Designing a minibinder for a Rhizobium meliloti transcriptional regulator

The target is a helix-turn-helix transcriptional regulator from Rhizobium meliloti, possibly just one domain of it.

Target sequence: MRAFAQQGSTPKRGWLAAVFDRNLALAIEAMHAKAQIAWTVDELAKKAGMSRSAFAARFKVVVGQTPVAYLTEWRIHQAARLIERNADRLSVIARSIGYQSEAAFTKAFTKVMGIVPSEYRKRVSDTYGGSAAGVIAEMREAA

The starting binder has 73 residues: NDEDEEMIRKIIEKIIKYLEELIDNPDSDKDDRRYIKRKIRKYAKKLRRYAKKSGNDFEATVNVLLKIAWVFI

The two are predicted to dock like this:
Amino acid sequence: MRAFAQQGSTPKRGWLAAVFDRNLALAIEAMHAKAQIAWTVDELAKKAGMSRSAFAARFKVVVGQTPVAYLTEWRIHQAARLIERNADRLSVIARSIGYQSEAAFTKAFTKVMGIVPSEYRKRVSDTYGGSAAGVIAEMREAA
Amino acid sequence: NDEDEEMIRKIIEKIIKYLEELIDNPDSDKDDRRYIKRKIRKYAKKLRRYAKKSGNDFEATVNVLLKIAWVFI
Repeated sequence: MRAFAQQGSTPKRGWLAAVFDRNLALAIEAMHAKAQIAWTVDELAKKAGMSRSAFAARFKVVVGQTPVAYLTEWRIHQAARLIERNADRLSVIARSIGYQSEAAFTKAFTKVMGIVPSEYRKRVSDTYGGSAAGVIAEMREAA
Repeated sequence: NDEDEEMIRKIIEKIIKYLEELIDNPDSDKDDRRYIKRKIRKYAKKLRRYAKKSGNDFEATVNVLLKIAWVFI
């Protein structure tokens, strides 16, 4: 099954393929280092050493999505890890990854993850989540 | 050097392959996922050692890849 999808092709996740593109990797590294920054395409293009139009086109071809869409997914995956690993309020987590309102965070999280952040937290608490602090797993919430 | 660069590329490819398997099969067997995560961690450590020896040509690539890997392991 997977072999058919991968015959001589680039990785399915475009952002994984981008690691082999040195110019794009510079822009992606900047987003990873400071995900909370409201990066513009112009700023990211400068990080990559490319013109804005060349950067936007190449990023879309190689990564398979726009730089803004990539940053959104990255922020949400970071938020999911923070939810798994600590008990901070969702509003605190949202601000730490660049969202000014919990409502905007919830909308983005739900779009990327398929469920709202509070439900994700509940499921992580109900399921022993690997590296989640043993406290959460051992303190299983009463049904 | 050129030999270190080739080793770095091979390690990156291995990490990517394992990450794709992990990401594309979220419902796979728990023991299989644990094995894959352990392999990624092993190759990540090896990658950091080689990248330090070879200098800056791969620094951004290595940093990006390992930060992505950390999200999933």

The site is mostly helical. It combines the target's nonpolar W15, L16, V19, F20, A25 and W74 with polar and charged residues such as R13, R22, E29, H32, R81 and R85. The binder meets it with helices 1 and 3. All structures and binding outcomes here are computed predictions, and none has been measured. Each design edits the binder and is compared with the parent, the best design so far.

1. Q: What does T61Q do in helix 3, where threonine rests on the target's V19 and hydrogen-bonds to its backbone? A: The design is predicted to bind better and becomes the parent. Glutamine keeps both interactions and also reaches the target's R22. Its longer side chain probably covers more surface while still offering a polar tip to the backbone.

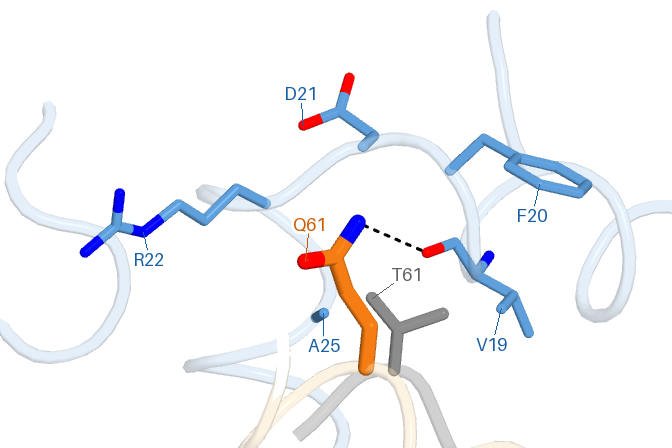
T61Q near the target's V19 and R22, with the old side chain gray, the new one orange and target residues blue. In every panel, a dashed line is a polar contact in that particular model; the text counts only contacts that most of the models share.

2. Q: E20 in helix 1 touches the target's L16, and V64 in helix 3 lies against its A25, I28 and E29. How does E20Y+V64Y fare? A: The modelled interaction gets much weaker, and the binder has no reliable placement. Tyrosine may be too large for the space valine fills, though either edit could be responsible.

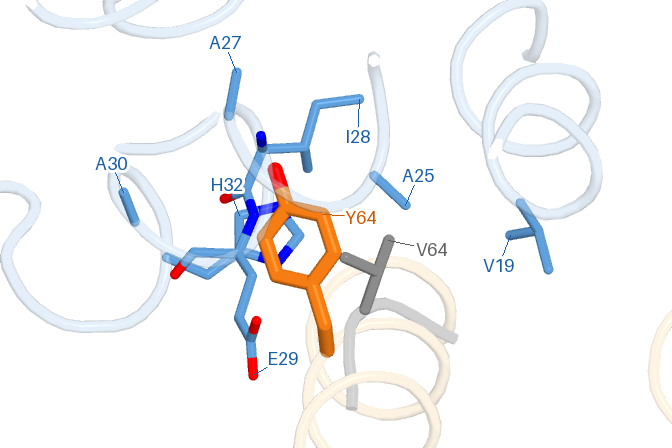
V64Y laid onto the parent's pose, near the target's A25, I28 and E29.

3. Q: What follows from I68F, at a helix 3 position touching the target's W15 and H32? A: Predicted binding is worse. The ring keeps those neighbours and adds the target's V19, Y70 and W74, while the binder's D57 gains a backbone hydrogen bond with the target's R22. The added contacts do not explain the decline, but they show that touching more need not mean fitting better.

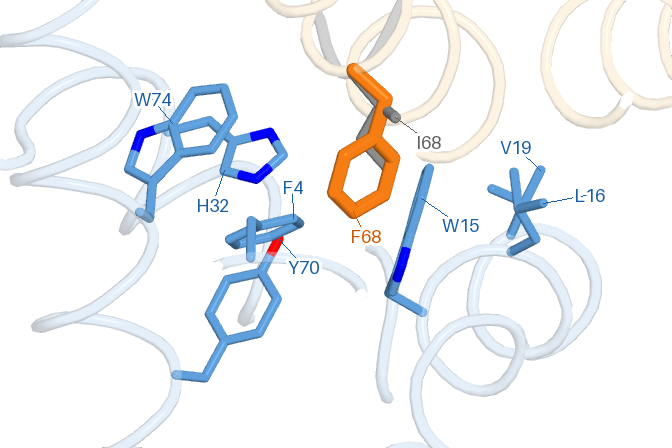
I68F among the target's W15, V19, H32, Y70 and W74.

4. Q: The loop residue D57 grazes the target's R22, and Q61 touches both R22 and V19, bonding to the latter's backbone. What about D57E+Q61K? A: This pair is predicted to bind far worse, with no dependable pose. Lysine would put a positive charge near the target's arginine and might lose the backbone bond, but its effect is not separated from that of D57E.

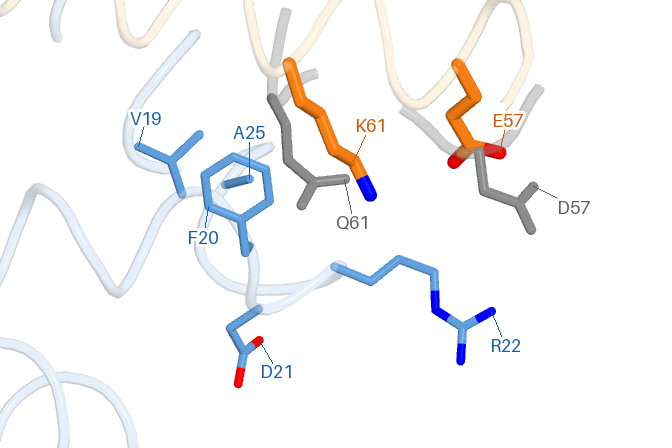
Q61K and D57E, with the target's V19, R22 and A25.

5. Q: How does I23V+Q61W compare, given that I23 in helix 1 leans on the target's R13 and Q61 bonds to the backbone of its V19? A: The modelled interaction is far weaker, and the binding position becomes uncertain. Valine shortens one side chain, while tryptophan replaces a flexible amide with a rigid ring system. Either change could spoil the fit.

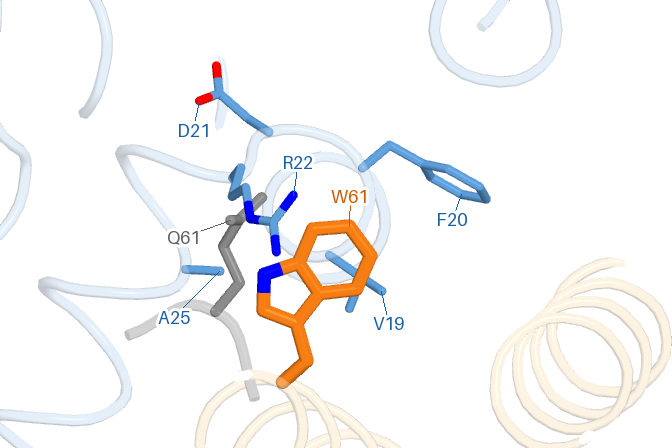
Q61W near the target's V19, F20 and R22.

6. Q: D24 in helix 1 only brushes the target's R13, while Q61 sits against its V19 and R22. What happens with D24Y+Q61L? A: Predicted binding drops sharply, and no trustworthy pose emerges. Leucine's side chain cannot hydrogen-bond, and tyrosine removes a negative charge near an arginine, so both are plausible causes.

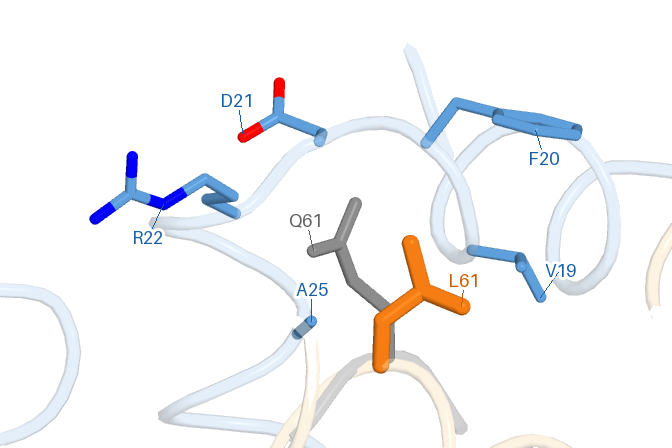
Q61L beside the target's V19 and R22.

7. Q: E13 in helix 1 lightly touches the target's F20, and K67 in helix 3 lies against its H32 and W74. What does E13K+K67S bring? A: The modelled interaction gets stronger, and both edits enter the parent. S67 keeps lysine's neighbours and adds a hydrogen bond to H32, while K13 still only skims F20. The pose shifts, bringing the binder's I16, L19 and E20 against the target's V19, L16 and R13, respectively. A small serine may let the binder settle closer, although neither edit is tested alone.

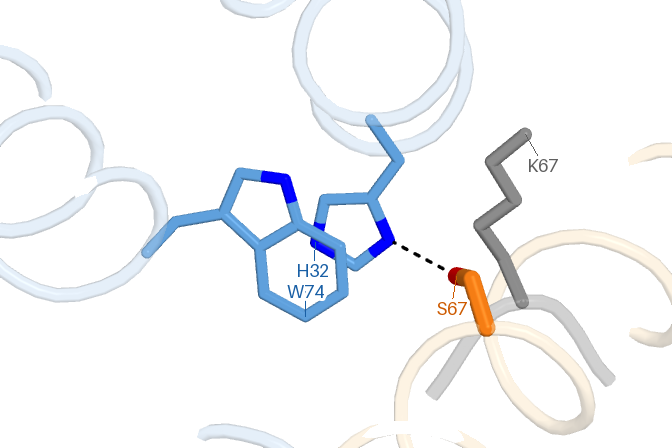
K67S with the target's H32 and W74.

8. Q: D24 now forms a salt bridge with the target's R13, whereas R41 in helix 2 has no lasting target contact. What comes of D24S+R41Y? A: The design is predicted to bind worse. S24 hardly reaches R13, and Y41 finds no steady partner. As the pose shifts, the binder's E20 stops lying against R13 and its W70 loses a backbone hydrogen bond with the target's R85. The lost charge pair is a likely contributor, though R41Y may share the blame.

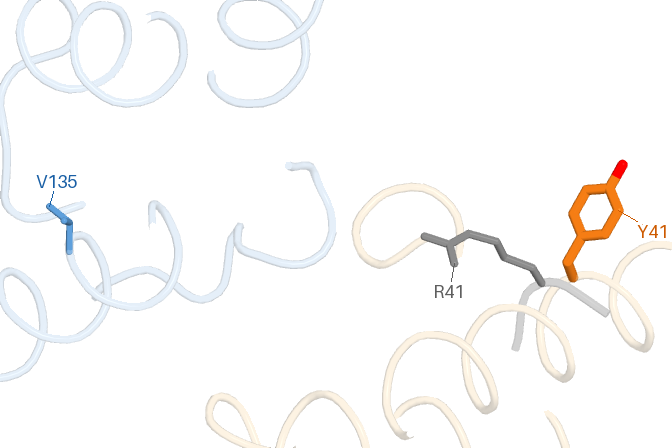
R41Y, with the target's V135.

9. Q: What is the effect of R48V, at a helix 2 position that makes no consistent contact with the target? A: The modelled interaction weakens. Valine makes no steady contact either, yet the pose moves. The binder's E20 and F72 gain the target's L16 and W15, but E20 loses its salt bridge to the target's R13, and V71 its backbone hydrogen bond with the target's R81. Valine favors helices less than arginine does, so the effect may travel through the binder's fold.

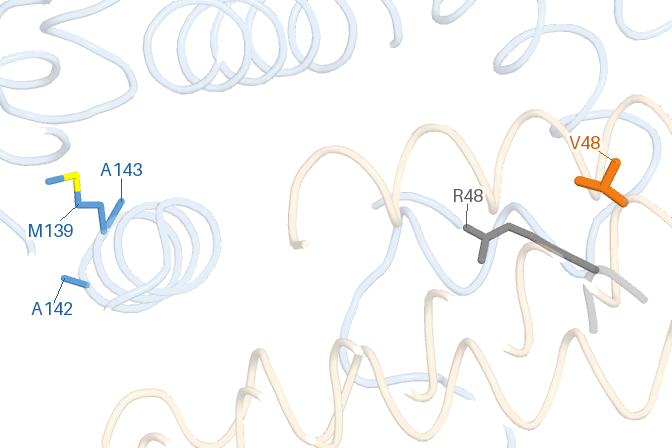
R48V, with the target's M139, A142 and A143.

10. Q: With D24 salt-bridged to the target's R13 and Q61 bonded to the backbone of its V19, how does D24W+Q61W do? A: It is predicted to bind much worse. W24 touches the target's A5 instead, and W61 rests on its R22, away from V19. The pose shifts and the helix 1 contacts gained in design 7 disappear. The large rings seem poor substitutes for the polar links they replace.

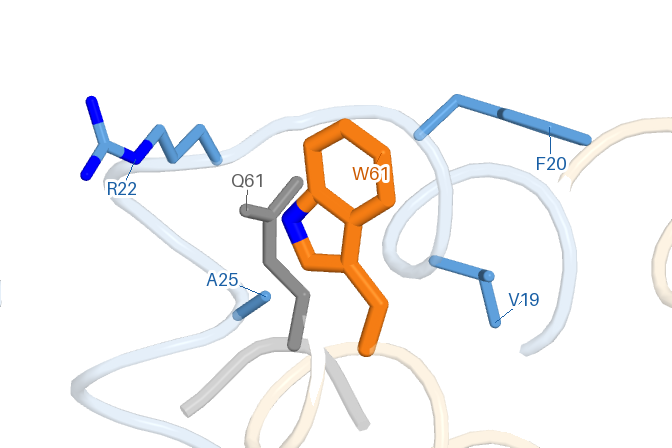
Q61W with the target's V19, R22 and A25.

11. Q: R48 has no regular partner on the target, while Q61 touches and hydrogen-bonds to the target's V19. Where does R48W+Q61K lead? A: To a far weaker modelled interaction. W48 makes no steady contact, and K61 touches V19 without the hydrogen bond. The binder's A60 and I68 lose the target's A25 and H32, and W70 loses its backbone bond with the target's R85. This fits a need for glutamine's amide, but position 48 can matter too, as design 9 shows.

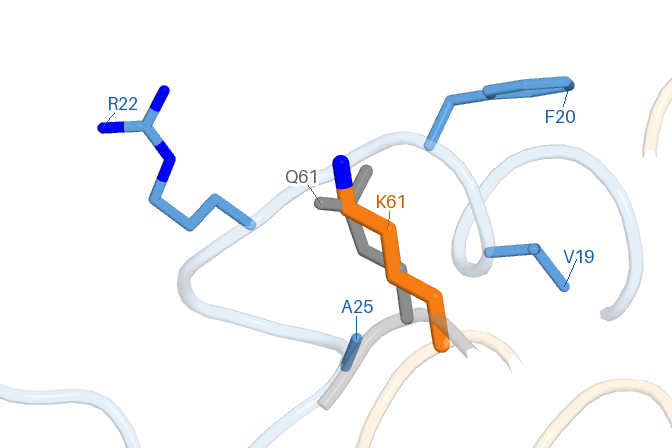
Q61K near the target's V19, R22 and A25.

12. Q: In helix 3, A60 touches the target's A25, L26 and E29, while W70 lies on its Q78 and R81 and makes a backbone hydrogen bond with its R85. What does A60T+W70P change? A: Predicted binding is much worse. T60 keeps its neighbours and adds a hydrogen bond to E29, but P70 retains only a faint touch on R81. The pose shifts, and the binder's I16 and L19 lose the target's V19 and L16. Proline is the likelier cause, since it removes a broad ring and tends to disrupt helices.

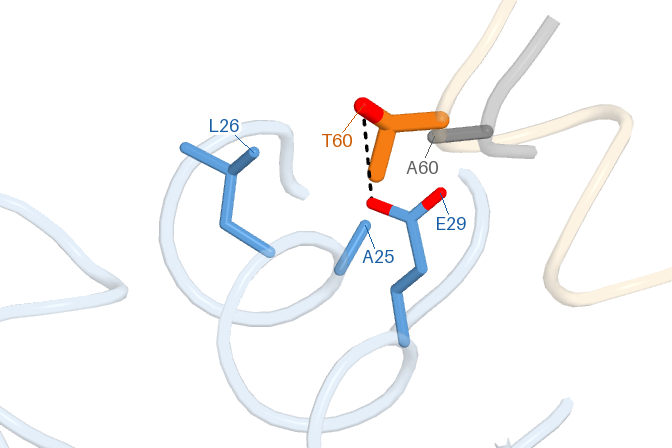
A60T facing the target's A25, L26 and E29.

13. Q: E20 lies against the target's R13 and forms a salt bridge with it, and A60 touches its A25, L26 and E29. What about E20L+A60T? A: The modelled interaction stays about the same, and the parent is kept. L20 gives up the salt bridge but touches the target's R13 and L16, and T60 again bonds to E29. The binder's I16 loses the target's V19, and W70 its backbone bond with the target's R85. Gains and losses may cancel. Threonine is tolerated here, which points further to proline in design 12.

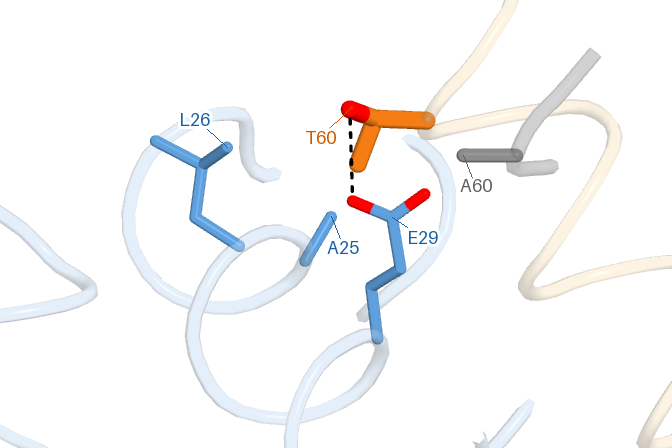
A60T with the target's A25, L26 and E29.

14. Q: What does E20D do, shortening the side chain that both lies along the target's R13 and pairs with its charge? A: The binder is predicted to bind worse. Aspartate keeps the salt bridge but no longer nestles against R13. The pose shifts, with the binder's I16 losing the target's V19, and its L19 trading the target's L16 for W15. Together with design 13, this suggests that reach and nonpolar contact matter here, and charge alone is not enough.

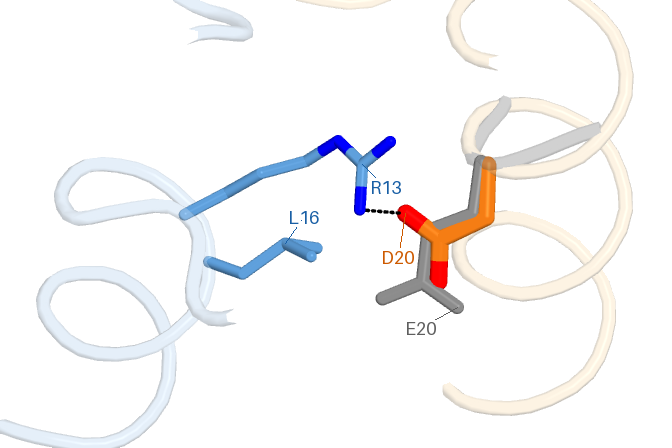
E20D near the target's R13 and L16, with the old binder laid onto the new pose.

15. Q: D57 skims the target's R22, and F72 at the end of helix 3 rests on its K12. How does D57E+F72Q turn out? A: The modelled interaction becomes far weaker. E57 gains a backbone hydrogen bond with R22, while Q72 leaves K12 and only grazes the target's F4. Losing a nonpolar side chain may be costly, but D57E also appears in design 4 and cannot be cleared.

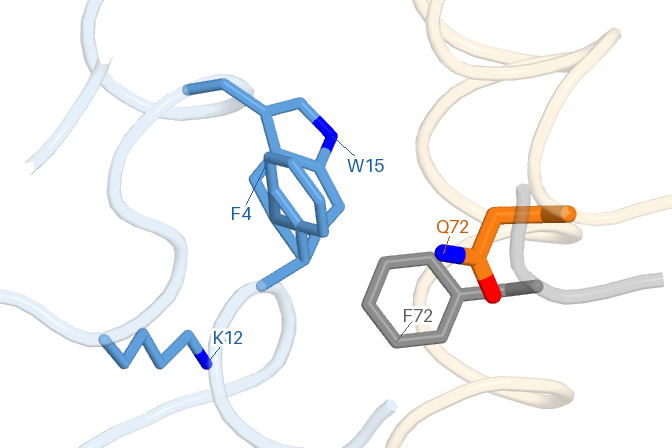
F72Q with the target's F4, K12 and W15.

16. Q: I16 in helix 1 meets the target's L16, V19 and F20, and F72 lies on its K12. What results from I16V+F72I? A: This design is predicted to bind better, so it becomes the parent. V16 keeps L16 and F20 but releases V19, I72 sits against the target's P11, and the binder's K13 now rests properly on F20. Smaller side chains that remain nonpolar may seat the helices more comfortably, though the credit cannot be divided.

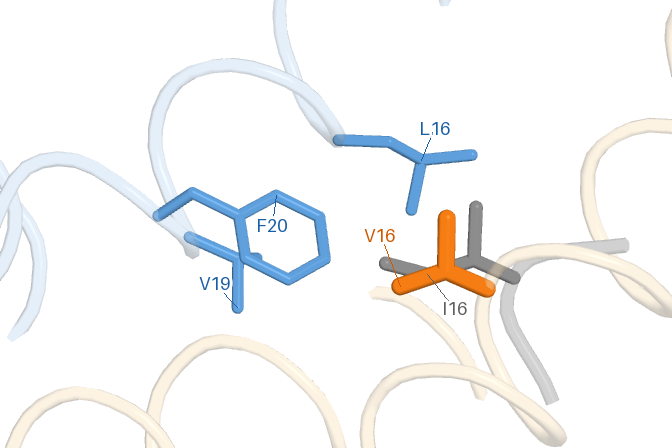
I16V beside the target's L16, V19 and F20.

17. Q: R48 now brushes the target's A142, and L65 in helix 3 lies against its V19. How does R48N+L65E fare? A: Predicted binding falls steeply, leaving no convincing pose. Glutamate would place a charge against a nonpolar valine, although asparagine could also unsettle helix 2.

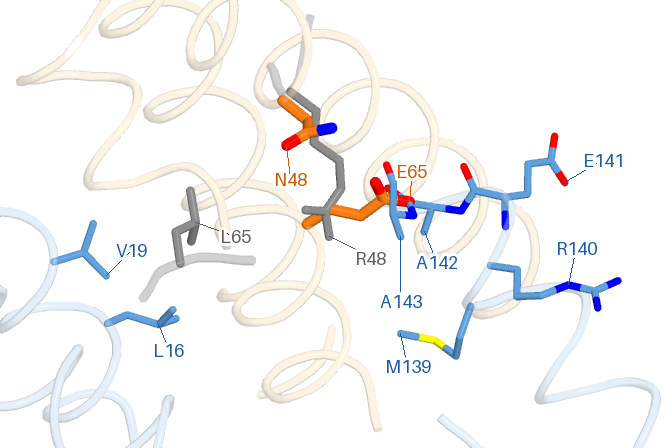
L65E and R48N laid onto the parent's pose, with the target's L16, V19 and A142.

18. Q: The binder's L19 in helix 1 touches the target's L16, and K37 in helix 2 just reaches its R2. What happens with L19D+K37L? A: The modelled interaction is much weaker. D19 still lies against L16, and L37 has no steady contact. In the shifted pose, some new contacts form, but the binder's K13 loses the target's F20, V64 loses the target's A25, and Q61 loses its backbone hydrogen bond. A charge beside leucine is the probable problem, though it is not isolated.

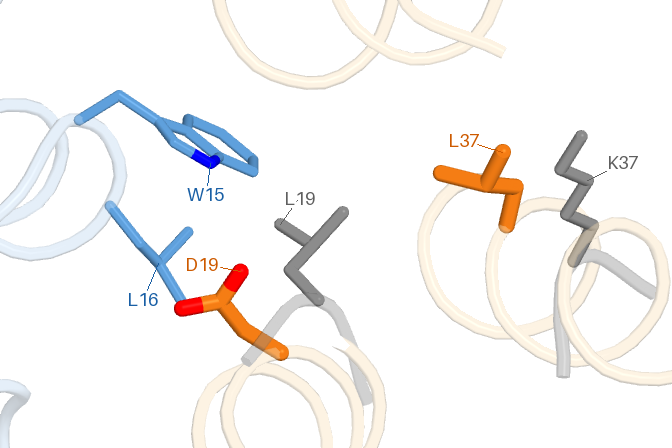
L19D and K37L, with the target's W15 and L16 and the old binder laid onto the new pose.

19. Q: What does L65E do alone, replacing the leucine that rests on the target's V19? A: It is predicted to bind far worse, and the binder cannot be placed with confidence. This edit is therefore enough to account for design 17. The likely reason is that a carboxylate sheds water at high cost and finds no partner on valine.

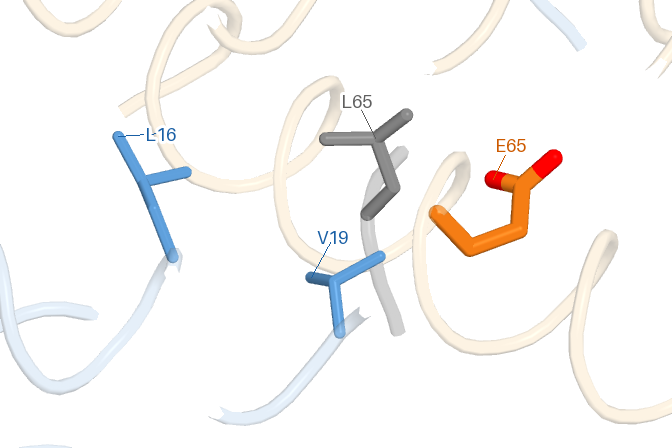
L65E laid onto the parent's pose, near the target's L16 and V19.

The best design overall is design 16, carrying E13K+I16V+T61Q+K67S+F72I. It is predicted to bind far better than the start, and its interface is modelled with confidence.

Its sequence is: NDEDEEMIRKIIKKIVKYLEELIDNPDSDKDDRRYIKRKIRKYAKKLRRYAKKSGNDFEAQVNVLLSIAWVII

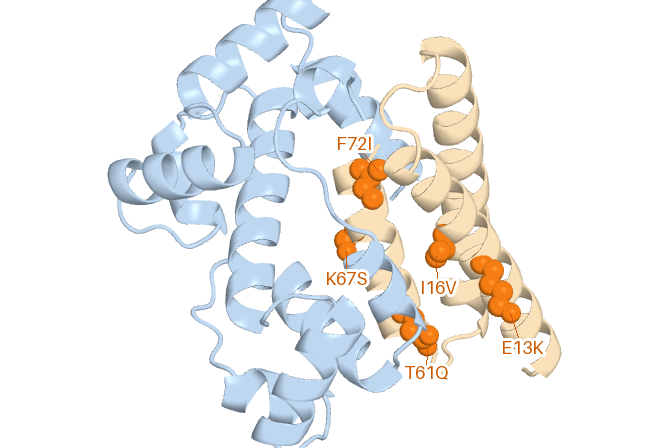
The final complex, with the target pale blue, the binder pale orange and side chains that differ from the start as orange spheres.

What does this target want from a binder? The predictions favor nonpolar cover for its L16, V19 and F20, supplied by the binder's I12, V16, L19 and L65. Helix 3 continues that surface with V64 against the target's A25 and I28, I68 against its W15 and H32, W70 against its R81 and R85, V71 against its W74 and H77, and I72 against its P11.

They also favor polar groups of suitable length: the binder's Q61 for the target's V19 backbone, N63 for its E29, a small S67 for its H32, and E20 and D24 for its R13. Leucine at 20 with threonine at 60 is a tolerated alternative.

Single edits argue against glutamate at binder position 65, phenylalanine at 68, aspartate at 20 and valine at 48. Paired edits suggest, less firmly, avoiding a charge at 19, proline at 70, glutamine at 72, large rings at 24 or 64, and lysine, leucine or tryptophan at 61.